Interviewer: This site on bacterial 2,3-bisphosphoglycerate-dependent phosphoglycerate mutase is mostly loops, with charged, polar and greasy groups side by side. A binder must cover the greasy ones while compensating the others for the water they lose.

The target sequence is: MDRVIVVRHAEAEGQHRDSPLSHRGLENTRRLVDVLNEHRCCEVIFSSPFLRAVETIKPFAEHHELPIHTDERLKERILSETPLNDWEAILEDSFEDREMKVGDGESSREAKERVSSFLDELEPYSYPLIVTHGNLLAFILEYFGKSVSFQEWKNFSYPDVFLLEKENGTWNFNRIWEN

The starting 94-residue minibinder is: HLEEERARNERLLAEMQRILAEFVAFRERVAAEGQTPQRLDPESDAEDRRLRAQIYARRRALQESPVLSAEIEAESQPILEVLNPDYAALYADD

A model of the two together, with the target as the first chain:
């Protein structure tokens, strides 16, 4: 594996696994096709099974006649099994305390472990494209060697796109989406 | 015809409101059974997803309309807020 594209889904109408893209999010999927087409086409597409992630890449996948392979390890990090009023503060604290959990939710460590397990299986591929969510985008960048702060996570856009390229044993990171 | 399309938009909104009432009643029943939004049994999860799909399909049809009025668009927005309550972060994704 010497090149990876990582995509955060476009703007959605909600956080439920079946929440679709918003109208603006759908418009941005067409722009995403153009942005991705400026680069060499990926060989395989993996996505979170959440509708907003699948809808984000669907126009690109159809344009190139590539199937979208869903994997549950790419779904967003579960903060809690019950609603949280203070979720942003909890998320911020979890950037420093990787073991912190709320009830039966996932810690940062657990979420990073499942996405790392997925990435370890990508060794057969030279150039995958991965569609996921904001917190998992941060963990994928960490896996390849880029530290991501809470403030940097907060500044990710909908969608967001990172092109990762391995040169001389070192991964380089290029954000190719302009908000 | 534009008048027909405007009448269709009014019907779509009315259908969304009717399905929302069904969704609220369904969610009250499952909560009374002790289920939470993240821990629905398989049958309840399927019903939740089916009702959501019906609302979202009509929302998308409204958004694709060339004659969607600002009034109807504004009236459809509170329906989405009920589907996505302000607890926002069962997931870390906003």
């Amino acid at each position: 594996m010497d090149r990876v594209i990582v995509v955060r889904h476009a703007e959605a109408e909600g956080q439920h696994r079946d929440s679709p893209l918003s109208h603006r999010g759908l418009e941005n999927t067409r722009r995403l096709v153009d942005v991705l087409n400026e680069h060499r086409c990926c060989e395989v597409i993996f996505s979170s099974p959440f509708l907003r992630a699948v809808e984000t890449i669907k126009p690109f996948a159809e344009h190139h006649e590539l199937p979208i392979h869903t994997d549950e390890r790419l779904k967003e990090r579960i903060l809690s099994e019950t609603p949280l009023n203070d979720w942003e503060a909890i998320l911020e604290d979890s950037f420093e305390d990787r073991e912190m959990k709320v009830g039966d939710g996932e810690s940062s460590r657990e979420a990073k472990e499942r996405v790392s397990s997925f990435l370890d299986e990508l060794e057969p591929y030279s150039y995958p494209l991965i569609v996921t969510h904001g917190n998992l985008l941060a963990f994928i960048l960490e896996y390849f060697g880029k530290s991501v702060s809470f403030q940097e996570w907060k500044n990710f856009s909908y969608p967001d796109v990172f092109l990762l390229e391995k040169e001389n044993g070192t991964w380089n990171f290029n954000r190719i989406w302009e908000n | 015809h534009l008048e027909e399309e405007r009448a269709r938009n009014e019907r779509l909104l009315a259908e969304m409101q009717r399905i929302l009432a069904e969704f609220v009643a369904f969610r009250e029943r499952v909560a009374a059974e002790g289920q939470t939004p993240q821990r629905l049994d398989p049958e309840s999860d399927a019903e939740d997803r089916r009702l959501r799909a019906q609302i979202y399909a009509r929302r998308r049809a409204l958004q694709e309309s060339p004659v969607l009025s600002a009034e109807i668009e504004a009236e459809s927005q509170p329906i989405l807020e009920v589907l996505n309550p302000d607890y926002a972060a069962l997931y870390a994704d906003d």

What kind of evidence do we have?

Designer: Every structure and binding outcome here is computed, and none is measured. Each round is compared with the best design so far, called the reference.

Interviewer: Which way does binding move with Leu80→Val and Ala92→Pro in the binder?

Designer: Predicted binding improves, and this becomes the reference. In the binder's third helix, Val80 rests against target Glu13, which leucine only grazed. In its tail, Pro92 gains target Trp87 but gives up target Asn135 and a backbone hydrogen bond to target Arg77, since proline has no amide hydrogen. This round alone cannot divide the credit.

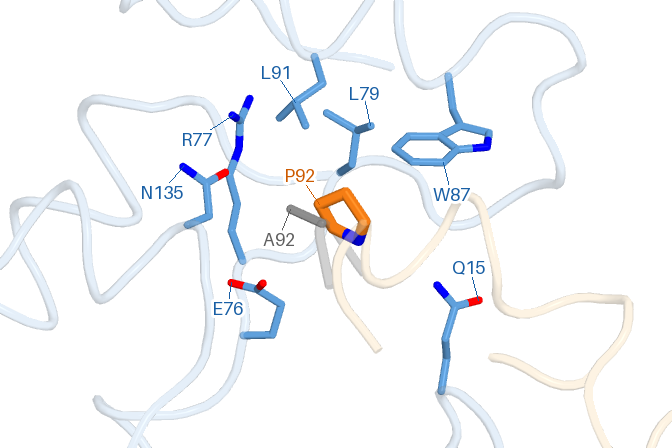
Ala92→Pro is shown with the old side chain gray, the new one orange, and target residues including Arg77, Trp87 and Asn135 blue. In every panel, a dashed line is a polar contact in that particular model; some don't hold up in repeat predictions, and the text doesn't count them.

Interviewer: Does Arg11→Glu outperform the reference?

Designer: No, they are predicted to perform alike, so the reference stays. Neither residue at this first-helix position makes lasting contact with the target, which probably explains why reversing the charge matters so little.

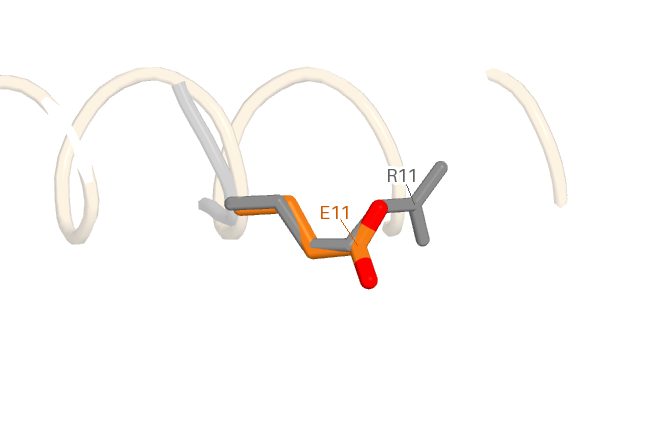
Arg11→Glu is shown with no target residue near enough to draw.

Interviewer: Does Asp94→Glu improve recognition of the target?

Designer: No, modelled recognition is unaffected, and aspartate stays. The binder's terminal residue keeps its backbone hydrogen bond to target Tyr158, trades a side-chain bond to that tyrosine for packing, and leaves target Gln15. Either acid seems to fit.

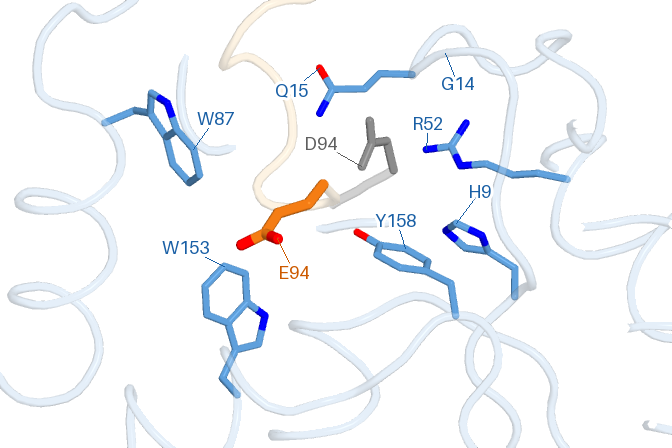
Asp94→Glu is shown near target Gln15 and Tyr158.

Interviewer: What would you anticipate from Gln38→Leu with Arg52→Met?

Designer: A large predicted decline, so the pair is dropped. Binder loop residue 38 still touches target Glu81, and residue 52, in its second helix, still touches target His16. A positive charge is gone, but these contacts don't explain such a loss.

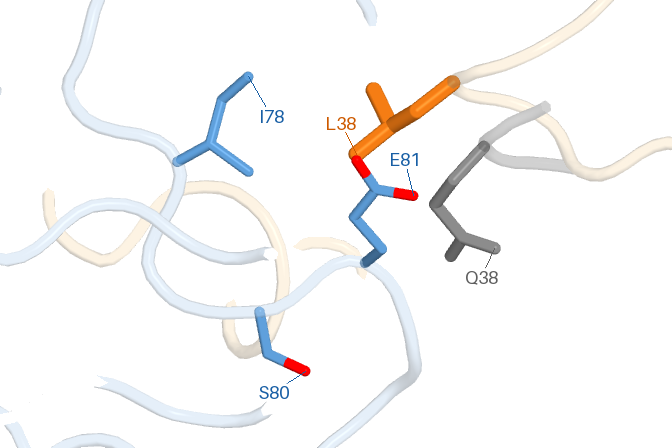
Gln38→Leu is shown beside target Ile78, Ser80 and Glu81.

Interviewer: How does binding shift with Gln17→Arg and Ala88→Lys?

Designer: In neither direction, by prediction, and the reference stands. Binder position 17 stays off the interface. In the tail, Lys88 keeps the backbone bond to target Gln15 and adds packing against that residue and target Trp87, without evident benefit.

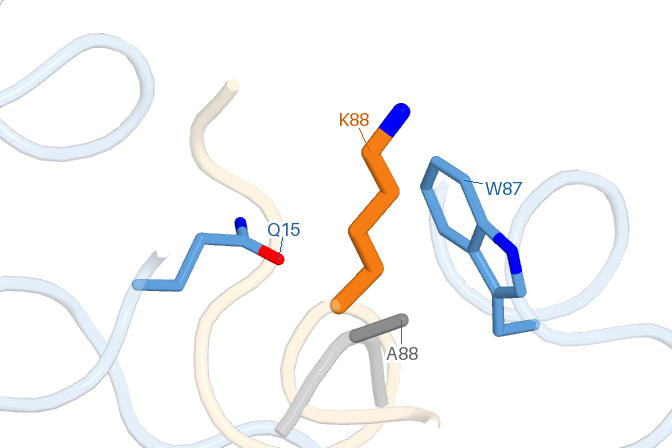
Ala88→Lys is shown with target Gln15 and Trp87.

Interviewer: Do Ala70→Pro, Tyr87→Phe and Ala89→Gly together beat the reference?

Designer: No, computed binding is similar, so none is kept. In the binder's third helix, position 70 has no steady partner, while Phe87 retains target His16 but loses target Gln15. Tail residue Gly89 forms a backbone bond to that glutamine, replacing alanine's bond to target Ser80 and packing against target Pro83 and Leu84.

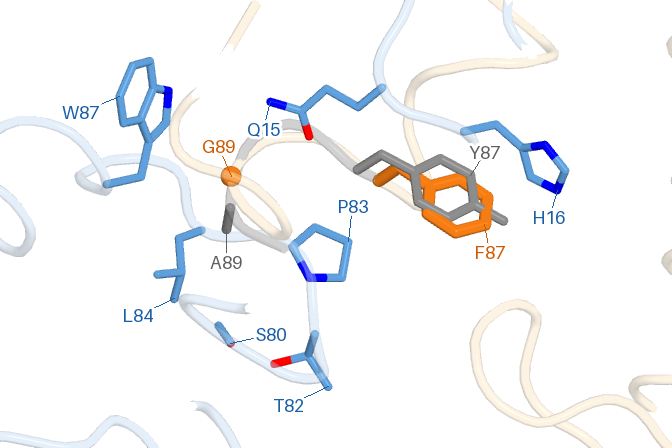
Ala89→Gly and Tyr87→Phe are shown with target Gln15, His16, Ser80, Pro83 and Leu84.

Interviewer: Does the reversal Pro92→Ala give better recognition?

Designer: No, predicted recognition is about the same, and proline stays. Alanine recovers target Arg77 and Asn135 while losing target Glu76, Leu79 and Trp87. This variant differs from the start only by binder Val80, which suggests that valine supplied much of the first round's gain.

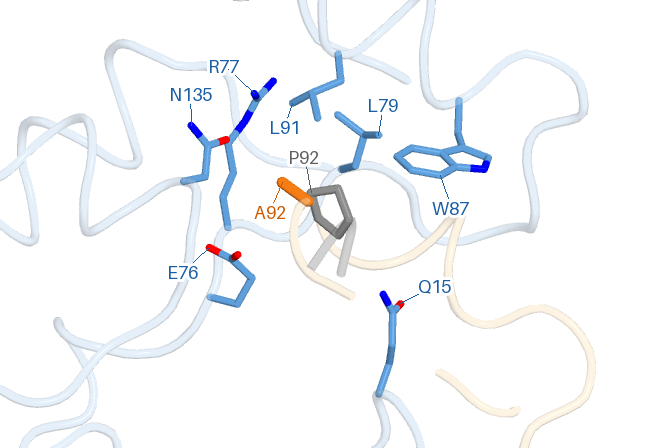
Pro92→Ala is shown among target Glu76, Arg77, Leu79, Trp87 and Asn135.

Interviewer: What should we expect from Asn84→Tyr, Leu90→Tyr and Asp94→Leu?

Designer: A steep fall in predicted binding, and all are discarded. In the binder's third helix, Tyr84 gains packing against target Glu13 but loses the hydrogen bond to target Ser19. In its tail, Tyr90 moves to target Gln15, abandoning target Ile78 and a backbone bond with target Leu79. Binder Leu94 cannot make the side-chain bond to target Tyr158. The lost hydrogen bonds may matter, but no single swap can be blamed.

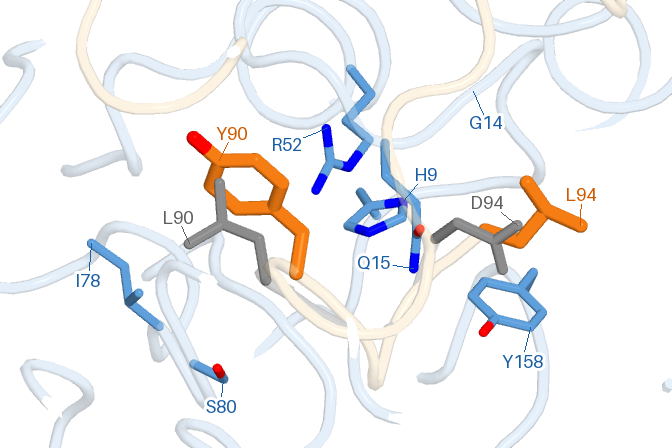
Asp94→Leu and Leu90→Tyr are shown with target Gly14, Gln15, Ile78 and Tyr158.

Interviewer: Which way does Arg52→Ser alone take binding?

Designer: Modelled binding deteriorates sharply, so arginine stays. It lies against target His16, whereas serine holds no steady contact. Reach may matter, but methionine also reached that histidine in a losing pair, so arginine's charged tip may count too.

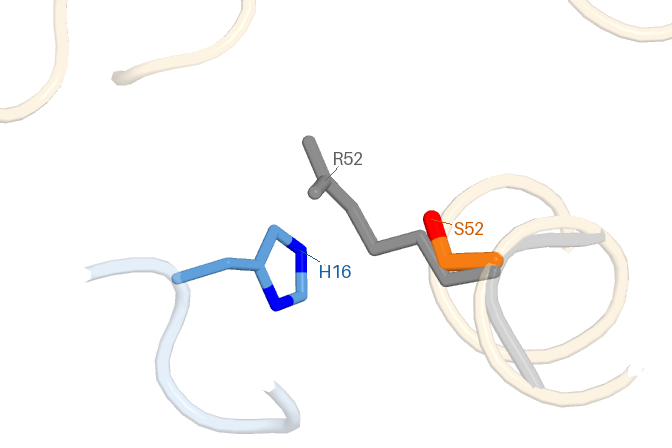
Arg52→Ser is shown beside target His16.

Interviewer: Does a variant with Pro78→Ala, Pro85→Arg and Ala89→Gly outperform the reference?

Designer: Yes, it is predicted to, and all three carry forward. The binder's third helix sheds two prolines that had no steady target contact; its Ala78 has none either, and its Arg85 only brushes target Pro83. Binder Gly89 again switches from target Ser80 to Gln15, while binder Ala88 gains a backbone bond with target Leu84. Since glycine appeared in a neutral round, removing prolines may help by steadying the helix, though nothing isolates that effect.

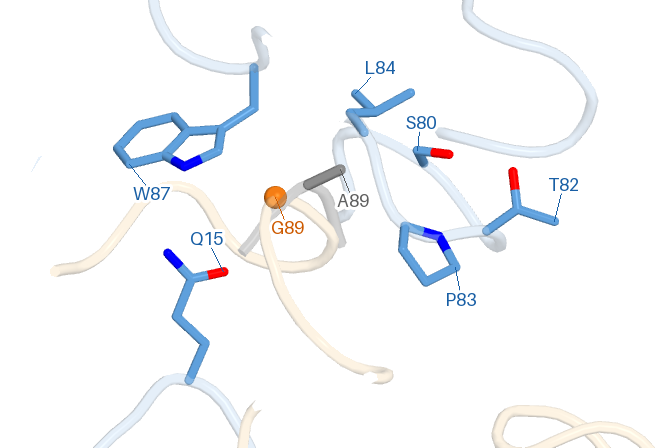
Ala89→Gly is shown with target Gln15, Ser80, Pro83 and Leu84.

Interviewer: Do Arg52→Glu, Ala88→Leu and Asp93→Glu improve recognition?

Designer: No, predicted recognition worsens, and the reference holds. Binder Glu52 adds a hydrogen bond to target His16, and binder Leu88 adds contact with target Asn85. In the tail, Glu93 keeps a salt bridge to the target's own Arg52 but loses aspartate's links to target Arg8 and His133. The longer acid may fit poorly, or the binder's charge reversal at 52 may be costly.

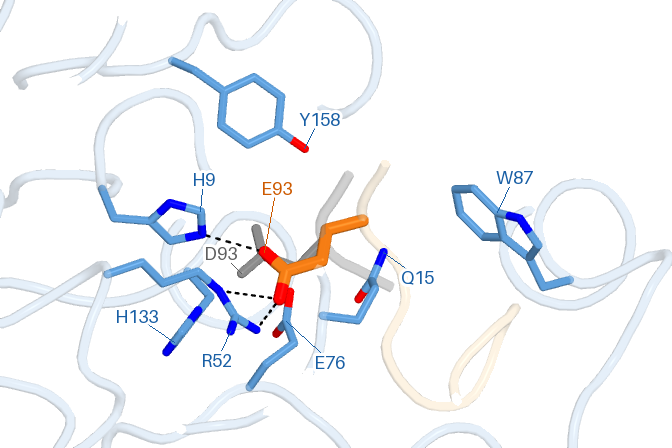
Asp93→Glu is shown among target His9, Arg52, Glu76 and His133.

Interviewer: What would you anticipate from Arg49→Lys and Arg59→Ser?

Designer: A large decline in computed binding, so both second-helix arginines stay. Binder Lys49 preserves the salt bridge to target Asp18, but binder Ser59 scarcely reaches target Glu13, where arginine both packed and paired charges. That lost bridge is the likelier cause, although the swaps come together.

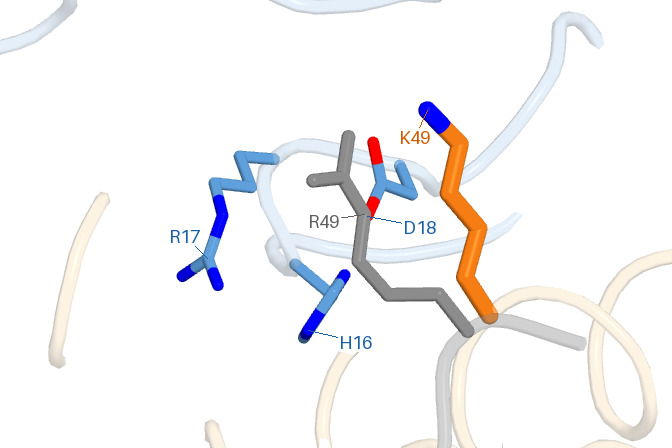
Arg49→Lys is shown beside target His16, Arg17 and Asp18.

Interviewer: In which direction do Pro92→Arg and Asp94→Ile move binding?

Designer: Downward in the prediction, and neither is kept. Binder Arg92 loses target Glu76 while gaining target Trp153 and a backbone bond to target Gln15. Binder Ile94 shifts its packing from target Trp87 to Gln15. Placing arginine's charge among leucines and tryptophans could be unfavorable, but isoleucine may contribute.

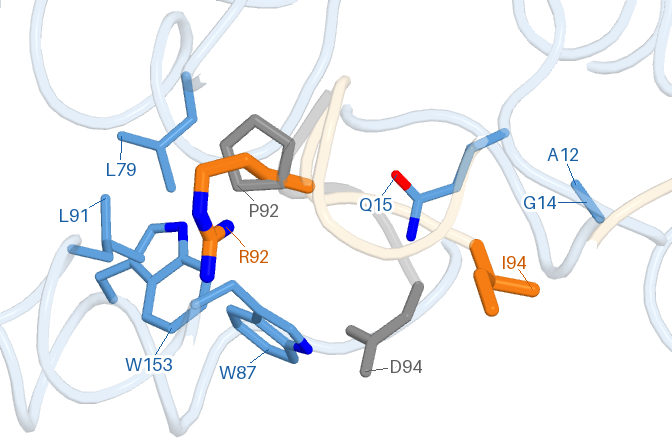
Pro92→Arg and Asp94→Ile are shown with target Gln15, Leu79, Trp87, Leu91 and Trp153.

Interviewer: Does Arg39→Lys with Asp94→Phe surpass the reference?

Designer: No, expected binding is alike, and the reference remains. In the binder's loop, Lys39 keeps the salt bridge to target Glu81 but loses the one to target Asp104. Binder Phe94 leaves target Trp87 and Tyr158 to lie along target Ala12 through Gln15. The terminus appears adaptable, unless opposing effects cancel.

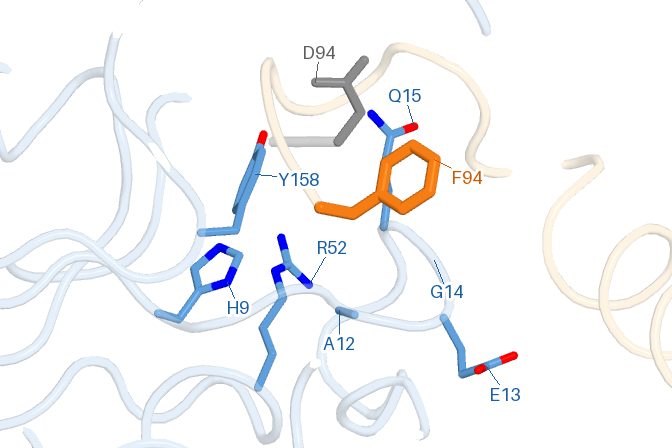
Asp94→Phe is shown with target Ala12, Glu13, Gly14, Gln15 and Tyr158.

Interviewer: Is the target better recognized with Asp48→Ile and Tyr56→Ile?

Designer: No, modelled recognition worsens, so both second-helix swaps are dropped. Binder position 48 loses a marginal contact with target His16. Binder Ile56 keeps target Pro20 but loses target Glu13, perhaps because a short, branched chain cannot span the surface that a ring covers. Either swap could be responsible.

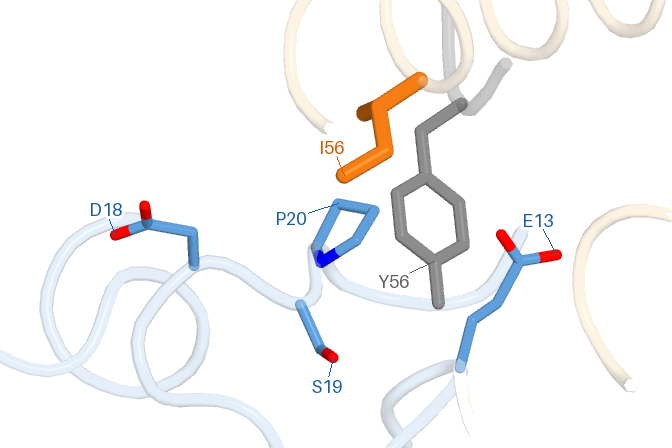
Tyr56→Ile is shown near target Glu13, Ser19 and Pro20.

Interviewer: What would you expect from Gln38→Leu by itself?

Designer: An improvement in predicted binding, making this the reference. Leucine keeps the contact with target Glu81 and adds target Ile78, a plausible hydrophobic match. This points toward Arg52→Met as the liability in the earlier pairing, although the reference has changed since.

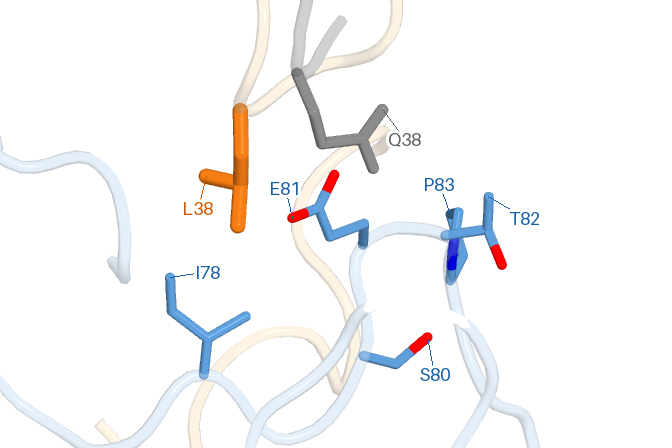
Gln38→Leu is shown with target Ile78, Ser80, Glu81 and Thr82.

Interviewer: Where does binding go with Leu38→Arg, Tyr87→Glu and Pro92→Tyr?

Designer: It is predicted to deteriorate greatly, and none is retained. Binder Arg38 still meets target Ile78 and Glu81, and binder Glu87 still meets target His16. Binder Tyr92, however, touches target Gln15 in place of Glu76, Trp87, Leu91 and Asn135. The ring may be too bulky for proline's niche, though the new charges could also hurt.

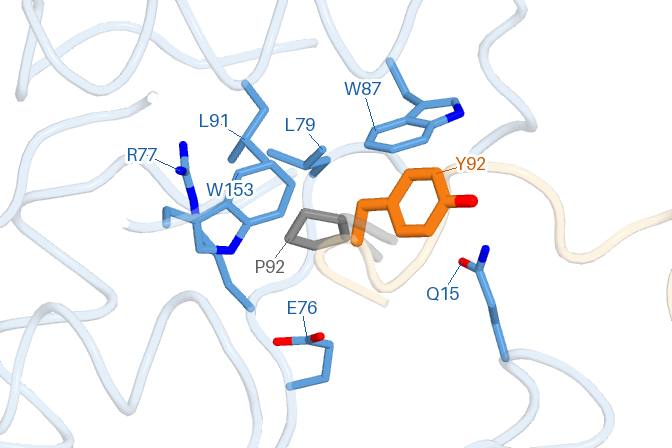
Pro92→Tyr is shown among target Gln15, Glu76, Trp87 and Leu91.

Interviewer: Do Tyr56→Gln and Tyr91→Trp outperform the reference?

Designer: No, they underperform in the prediction and are dropped. Binder Gln56 keeps target Glu13 and Pro20 but loses target Ser19. In the tail, Trp91 keeps tyrosine's partners, target Gln15, Phe50, Glu76 and Ile78. Both rounds that remove the binder's ring at 56 fare worse, hinting that it matters, but neither isolates it.

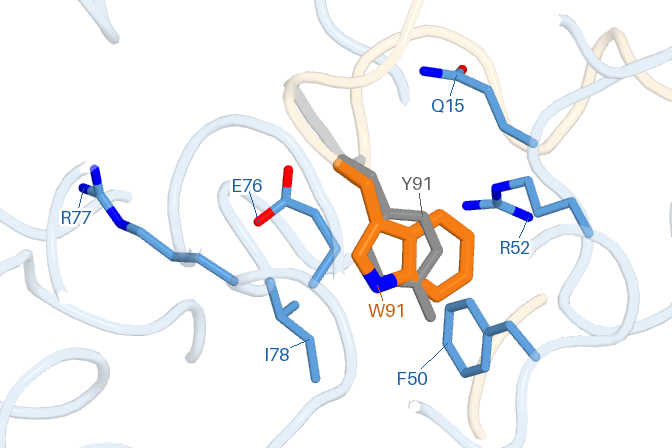
Tyr91→Trp is shown with target Gln15, Phe50, Glu76 and Ile78.

Interviewer: Which design comes out best overall?

Designer: The one carrying Gln38→Leu, Pro78→Ala, Leu80→Val, Pro85→Arg, Ala89→Gly and Ala92→Pro. Its predicted binding is far better than the start's, and its interface is modelled with confidence.

Its sequence is: HLEEERARNERLLAEMQRILAEFVAFRERVAAEGQTPLRLDPESDAEDRRLRAQIYARRRALQESPVLSAEIEAESQAIVEVLNRDYAGLYPDD

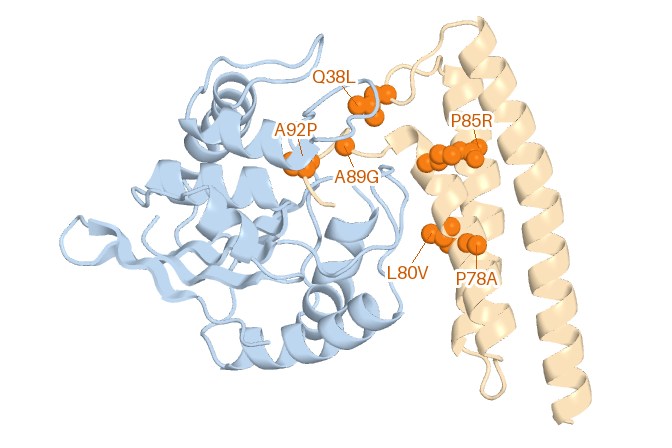
The final complex is shown with the target pale blue, the binder pale orange, and side chains that differ from the start as orange spheres.

Interviewer: So what does this target want from a binder?

Designer: The predictions favor a helix whose arginines at 49, 59 and 60 pair with target Asp18, Glu13 and Glu55, respectively, and whose Tyr56 covers target Glu13, Ser19 and Pro20. Single swaps give the clearest support to binder Arg52 against target His16, and binder Leu38 against target Ile78. Binder Val80 beside target Glu13 probably helps too.

In the tail, they favor Leu90 bonding through its backbone to target Leu79 and Ser80, Tyr91 against target Phe50 and Ile78, and a compact proline or alanine at 92. Binder Asp93 is retained, though its partners vary between models, and position 94 seems more tolerant.

They argue against shortening binder Arg52 to serine. Less certainly, because those swaps come in groups, they also discourage shortening its Arg59, removing its ring at 56, or putting bulky side chains at 84, 90 and 92.